The target was a GNAT family acetyltransferase.

Target sequence: MIGTLATGRLTLRAPESADLDRLVALVGDYEVAKMLAVVPHPYRHEDGLAWLARVNAGTPDGETTWAVDDGSGLIGCVSLGKLQQAPSLGYWLGRPYWGKGYMSEAARAALAWFFDQYPAGKVVSQAMDENPASMNVLRKLGFQDDGTGTCSSLARGEARPSTKLRLHRDIFLQAGAA

Starting minibinder sequence: SLKIRLRRNPKGAWFATLRKPDGLVVVFESRDAEELLEFVRSVLSEEEFERFLEKYEEVYEEWRRR

Folding the sequences together gives this model.
Amino acid sequence: MIGTLATGRLTLRAPESADLDRLVALVGDYEVAKMLAVVPHPYRHEDGLAWLARVNAGTPDGETTWAVDDGSGLIGCVSLGKLQQAPSLGYWLGRPYWGKGYMSEAARAALAWFFDQYPAGKVVSQAMDENPASMNVLRKLGFQDDGTGTCSSLARGEARPSTKLRLHRDIFLQAGAA
Amino acid sequence: SLKIRLRRNPKGAWFATLRKPDGLVVVFESRDAEELLEFVRSVLSEEEFERFLEKYEEVYEEWRRR
């Protein structure tokens, strides 16, 4: 069972089977799913069950996944994969919860947790070029451009242009609540 | 025991990371010291909060001297 993180407004906790209905409803919104690499559309309950089983069974590569909870239940997810290497930060937030600074707050907590455990580590991420909201979140956290690429979009059935980004601990610590 | 990481960035924002003995990690940031202290008091025991205050006073004094 992964550890719990708390912020001023959010709890990052292990995903639970009780999260299934909210997970399906929120990530199943096409506007959310189309920006994610491996999320199918339509998103079925069986997809949610498979995901819950995978993240709660633990992963051989050391991925850590949190449900983001604002006190009403699951509103999104944050993950860090391959903790012993340069883990990849991934996340999504349900559309009703956009525009409140929640994604930055949740991602910052996960990154603070990571850099406390791995002070010499680096974190990578990737955002589709057409997703300026995600790009803004990453840049506010201190991520710097680290090349170009493509990112699959399972929901759209095609690859999309993307920007790769990298974050160092010192830059992260400087990028506080401005 | 409680592990405290607290700093104040050049713009005066407080950023705290607290790791409790039971494994809970608390992350909080605010430009308002009163908001920081109220939140931290709400998630720590009285003994833990006294240790946080010692760290807070150290950071506050270092920042004040600049």

All structures and binding outcomes described here were computational predictions, and none was measured.

Trial 1 introduced R19H+F28Y, which was predicted to strengthen binding. On the binder's second strand, Arg19 had only grazed target Asp116 and Gln117, whereas the more compact histidine lay against Asp116 and hydrogen-bonded to it. Binder Tyr28, on the third strand, rested on target Gly8 as phenylalanine had. The new hydrogen bond offered a plausible explanation, although neither substitution was tested alone. This variant became the parent, the design on which further substitutions were made.

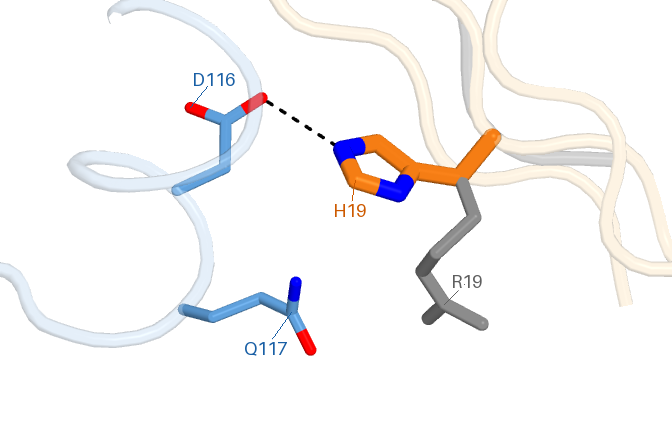
R19H beside target Asp116 and Gln117, with the old side chain gray, the new one orange and target residues blue. Only one of the repeated predictions is pictured each time, with dashes for its possible hydrogen bonds; the description keeps to bonds found in a majority of the models.

Trial 2 tested K11R+V26K+V27I, and predicted affinity was far lower. In the parent's third strand, Val27 had shared a backbone hydrogen bond with target Ala6 and fitted against the target's helical Ala109 and Ala112, while binder Lys11 and Val26 made little or no contact. No reliable binding arrangement emerged. Isoleucine may have crowded the alanines, but its effect could not be separated from the others.

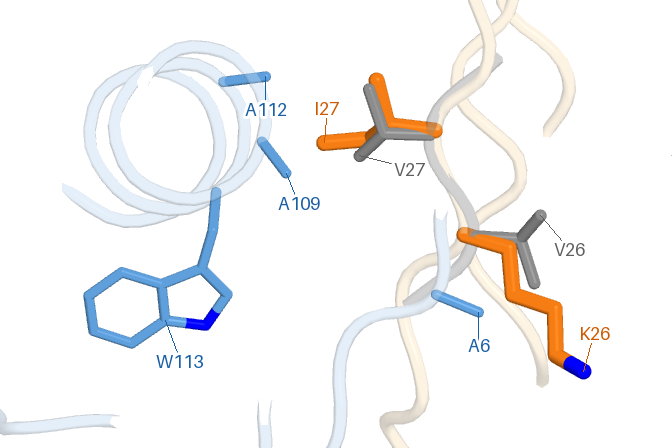
V27I and V26K with target Ala6, Ala109, Ala112 and Trp113.

Trial 3, V25F, was predicted to boost binding. This third-strand position kept its backbone hydrogen bonds to target Thr4 and Ala6 and its contact with Leu5, while the larger ring also reached Ala112, Trp113 and Asp116. Bridging the target's strand and helix probably buried more nonpolar surface, apparently outweighing the loss of binder His19's contacts with target Asp116. Phe25 was carried forward.

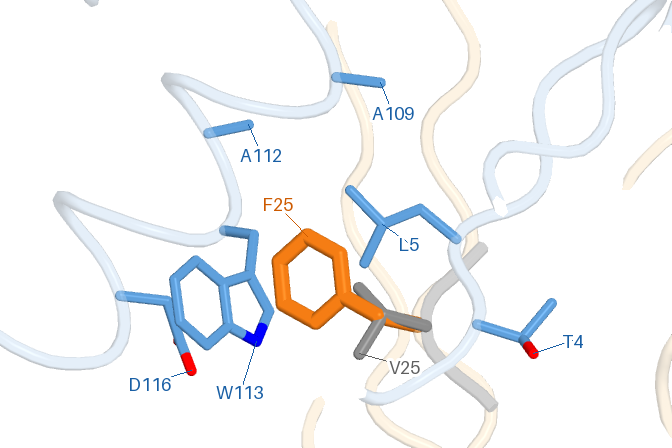
V25F among target Leu5, Ala112, Trp113 and Asp116.

In trial 4, T17M was predicted to weaken binding. The binder's second-strand threonine had only brushed target Ala112, and the longer methionine packed against it, while binder Phe15 gained contact with target Ala177. These added contacts did not explain the decline. The parent kept Thr17.

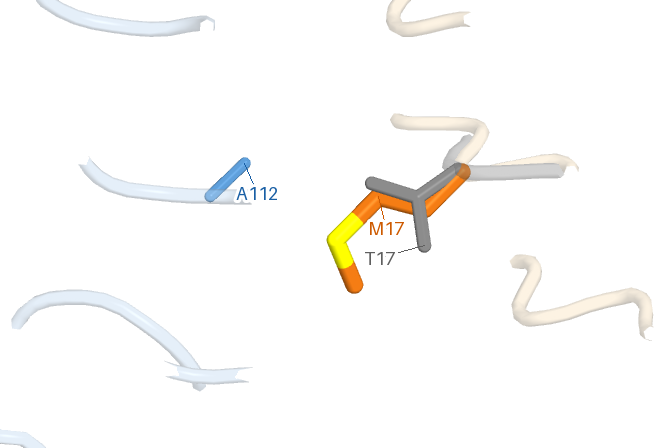
T17M next to target Ala112.

Trial 5 combined F15L+L24F+V27I and was predicted to be severely damaging. On the parent's second strand, Phe15 had touched target Arg108, Ala112 and Phe172, while its third-strand Leu24 rested on target Thr4. The variant could not be placed with confidence. Losing a broad aromatic face or enlarging the two third-strand side chains could have spoiled the fit.

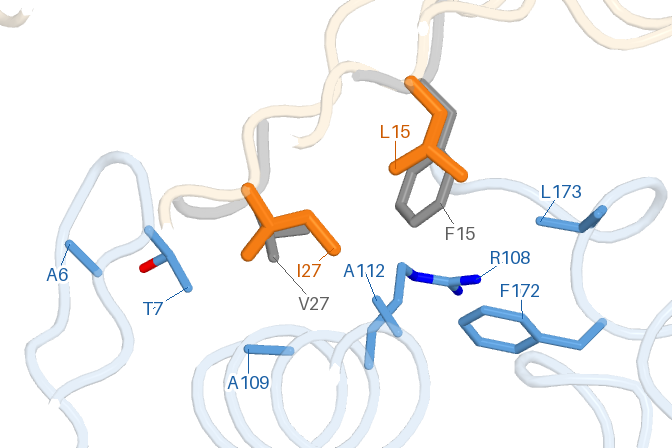
V27I and F15L with target Arg108, Ala109, Ala112 and Phe172.

Trial 6, R5D+V27I+E29Q, was predicted to diminish binding sharply. Arg5, on the binder's first strand, had formed a salt bridge with target Asp116, despite lying near the like-charged Arg169; aspartate made no lasting contact. Binder Ile27 retained valine's contacts. Farther along that strand, Gln29 replaced a salt bridge to target Arg108 with a hydrogen bond and touched Ala177. Losing both charge pairs may have been costly, and the variant was dropped.

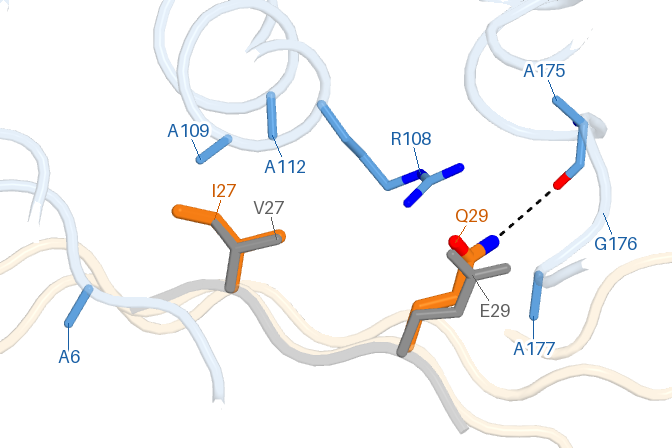
V27I and E29Q with target Arg108, Ala109, Ala112 and Ala177.

With F15L+F25E+F39Q in trial 7, predicted affinity was much lower. The parent's Phe15 and Phe25 had covered parts of the target's helical surface, and Phe39, on its first helix, had lain against target loop residues Thr7 and Gly8. No dependable complex was obtained. Removing the rings probably sacrificed nonpolar packing, and binder Glu25 would have brought negative charge near target Asp116.

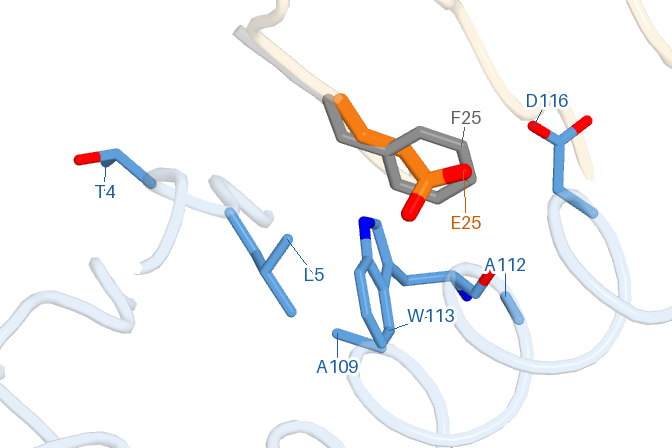
F25E, overlaid on the parent's pose, with target Leu5, Ala112, Trp113 and Asp116.

Trial 8 made R7K+E29Q+F39V, a combination predicted to be strongly deleterious. The binder's first-strand Arg7 had leaned on target Leu173, which lysine scarcely reached, and the smaller Val39 lost contact with target Thr7 and Gly8. Binder Gln29 again hydrogen-bonded to target Arg108. Lost packing was a plausible cause, though no substitution was isolated, and the parent stood.

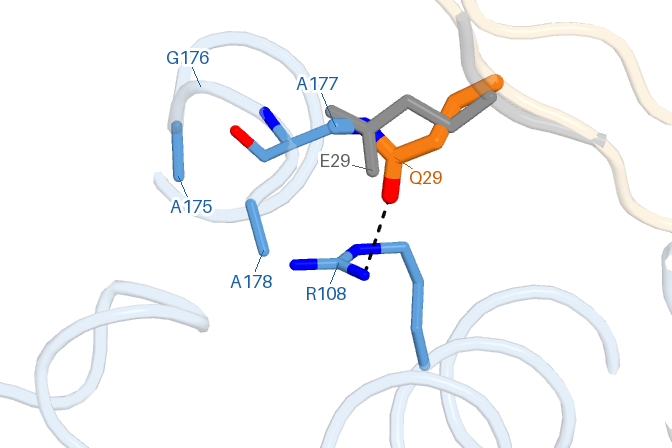
E29Q with target Arg108 and Ala175 through Ala178.

In trial 9, K20R+E29Q+R31K was predicted to be advantageous. Binder Gln29 exchanged the salt bridge for hydrogen bonds to target Arg108 and the backbone of Ala177, and also touched Gly176. An amide can both donate and accept hydrogen bonds, which may have suited this spot between the target's helix and tail. The binder's loop residue Lys31 gained contact with target Ala177, and its Leu24 with target Ala6, while position 20 stayed out of the interface. All three substitutions entered the parent, suggesting that E29Q alone had not accounted for the earlier declines.

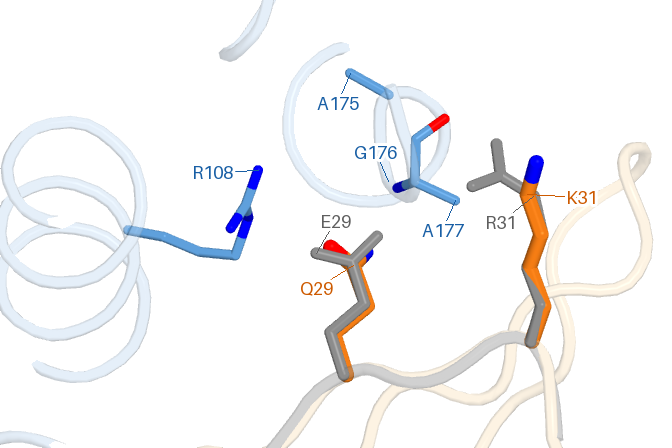
E29Q and R31K with target Arg108, Gly176 and Ala177.

Trial 10, V26A+Q29H, was predicted to weaken binding greatly. Binder His29 still lay against target Arg108 but lacked glutamine's hydrogen bonds. Position 26 only skimmed target Ala6 before and after, yet binder Leu24 shifted to target Leu5 and Trp113, and binder Phe25 lost its backbone bond to target Thr4. Alanine favors strands less than valine does, so it may have loosened the pairing.

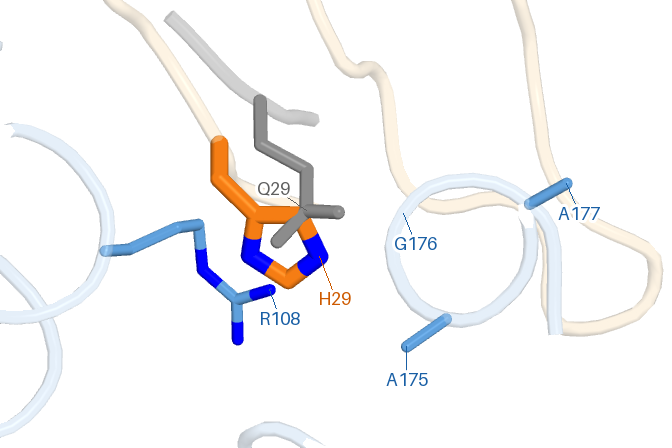
Q29H with target Arg108 and Ala175 through Ala177.

Trial 11 tried P10E+V26A+Q29H, and predicted affinity was far lower than the parent's. In a binder loop, Glu10 lost proline's faint contact with target Gln174. Glutamine's hydrogen bonds again disappeared, and binder Leu24 slid from target Thr4 and Ala6 to Leu5. A new hydrogen bond from binder Arg7 to the backbone of target Leu173 apparently did not compensate.

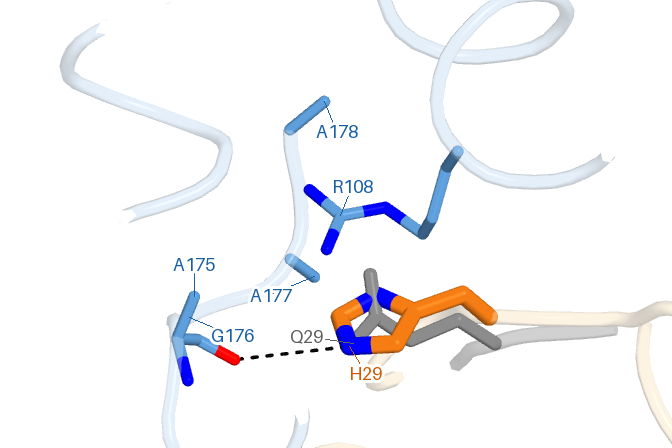
Q29H with target Arg108 and Ala175 through Ala178.

In trial 12, A13V was predicted to be highly damaging. On the binder's second strand, valine pressed against target Ala177, which alanine had hardly reached. However, binder Gln29 lost its hydrogen bond to that residue's backbone, and binder Phe15 lost contact with target Leu173. In this parent, the added bulk may have displaced the target's tail from glutamine. Ala13 stayed.

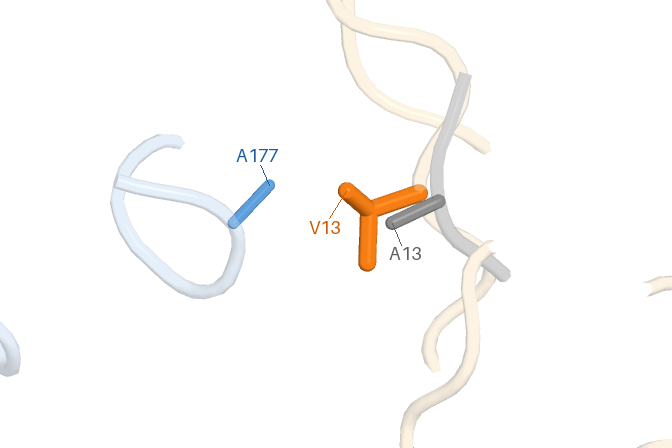
A13V next to target Ala177.

Trial 13, F25Y+V27I+Q29I, was predicted to diminish binding steeply. With no trustworthy arrangement to inspect, the cause remained uncertain. Binder Tyr25 added a hydroxyl at a largely nonpolar site, Ile27 added bulk opposite the target's alanines, and the Ile29 side chain could not reproduce glutamine's hydrogen bonds. The parent was unchanged.

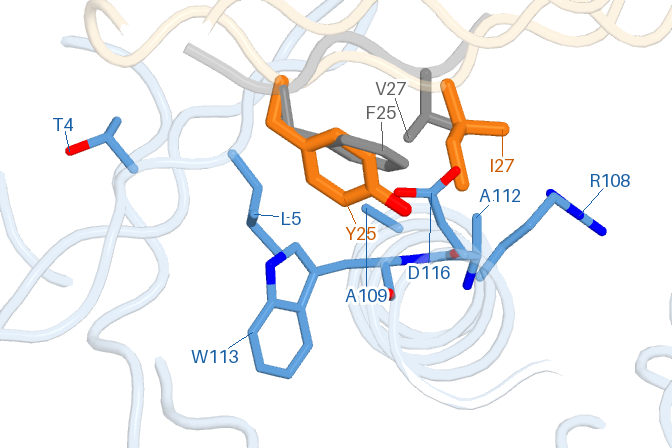
F25Y and V27I, overlaid on the parent's pose, with target Leu5, Ala109, Ala112 and Trp113.

Trial 14 combined A13V+Y28S+Q29H and was predicted to be beneficial. Binder Val13 packed against target Gly176 and Ala177, His29 met target Arg108 and Ala177, and Ser28 gave up contact with target Gly8. Elsewhere, binder Asn9 gained a hydrogen bond to the backbone of target Ala175, while binder Phe15 and His19 picked up target Ala112 and Asp116, respectively. A13V and Q29H had each appeared in much poorer variants, so context evidently mattered. Valine and histidine may together have held the tail by packing in place of glutamine's hydrogen bonds, or serine may have allowed an adjustment. All three were carried forward.

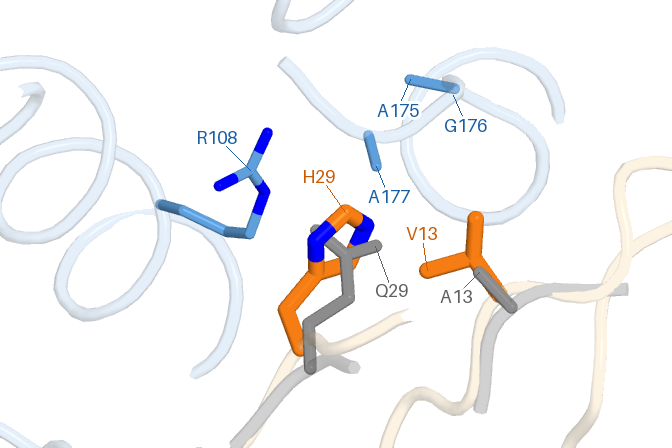
Q29H and A13V with target Arg108, Ala175, Gly176 and Ala177.

For F15Y+L24A+F25Y in trial 15, predicted affinity was much lower. No convincing complex was modelled. Hydroxyls on the binder's two rings, both formerly against target Ala112, may have been costly to bury, and shortening binder Leu24 probably removed packing against target Thr4 and Ala6. None was kept.

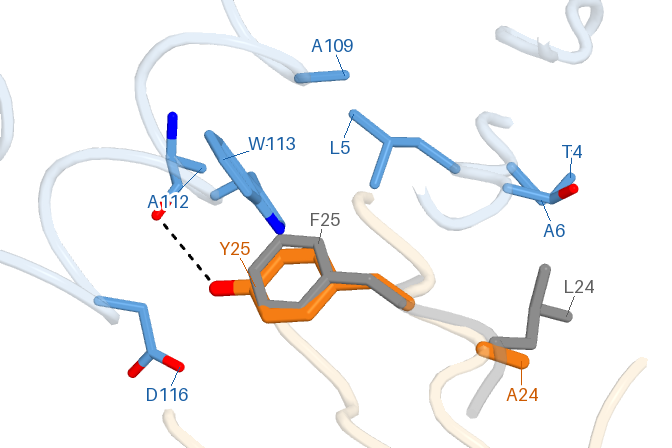
F25Y and L24A with target Thr4, Leu5, Ala6, Ala112 and Trp113.

Trial 16, K11E+V27A, was predicted to be strongly deleterious. The binder's loop residue Lys11 had only grazed target Gly176, whereas its Val27 had fitted against target Ala109 and Ala112. The variant's placement was unreliable. Alanine may have left a gap, although the charge reversal could also have contributed, and the parent was retained.

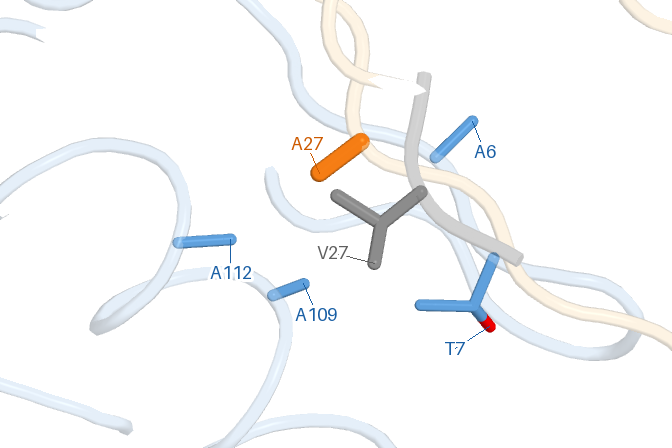
V27A with target Ala6, Thr7, Ala109 and Ala112.

The best design came from trial 14. It carried A13V+R19H+K20R+V25F+F28S+E29H+R31K relative to the starting binder, and its predicted affinity was far higher.

Final sequence: SLKIRLRRNPKGVWFATLHRPDGLFVVSHSKDAEELLEFVRSVLSEEEFERFLEKYEEVYEEWRRR

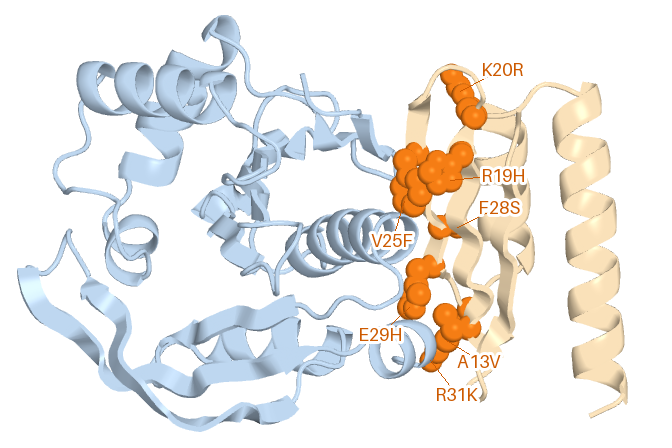
The final complex, with the target pale blue, the binder pale orange and side chains that differ from the start as orange spheres.

Overall, the predictions favored a binder strand paired with target Thr4 and Ala6 through the backbone at positions 25 and 27. Phenylalanine at 25, the only gain traced to a single substitution, bridged the target's strand and helix, while Val27 fitted against the helical alanines. Binder Phe15, Leu24 and Phe39 extended this nonpolar packing. At the edges, binder Arg5 and His19 offered target Asp116 a positive charge and a hydrogen bond, and binder Arg7 covered target Leu173. For the target's tail, the predictions favored binder Val13 and His29 in combination with Ser28, supported by Asn9 and Lys31.

They disfavored binder Met17, and Val13 introduced alone alongside Gln29. Evidence from combined substitutions, and therefore less certain, also argued against resizing Val27, placing alanine at 24 or 26, replacing Arg5 or Arg7, or trading the phenylalanines at 15, 25 and 39 for smaller or more polar side chains.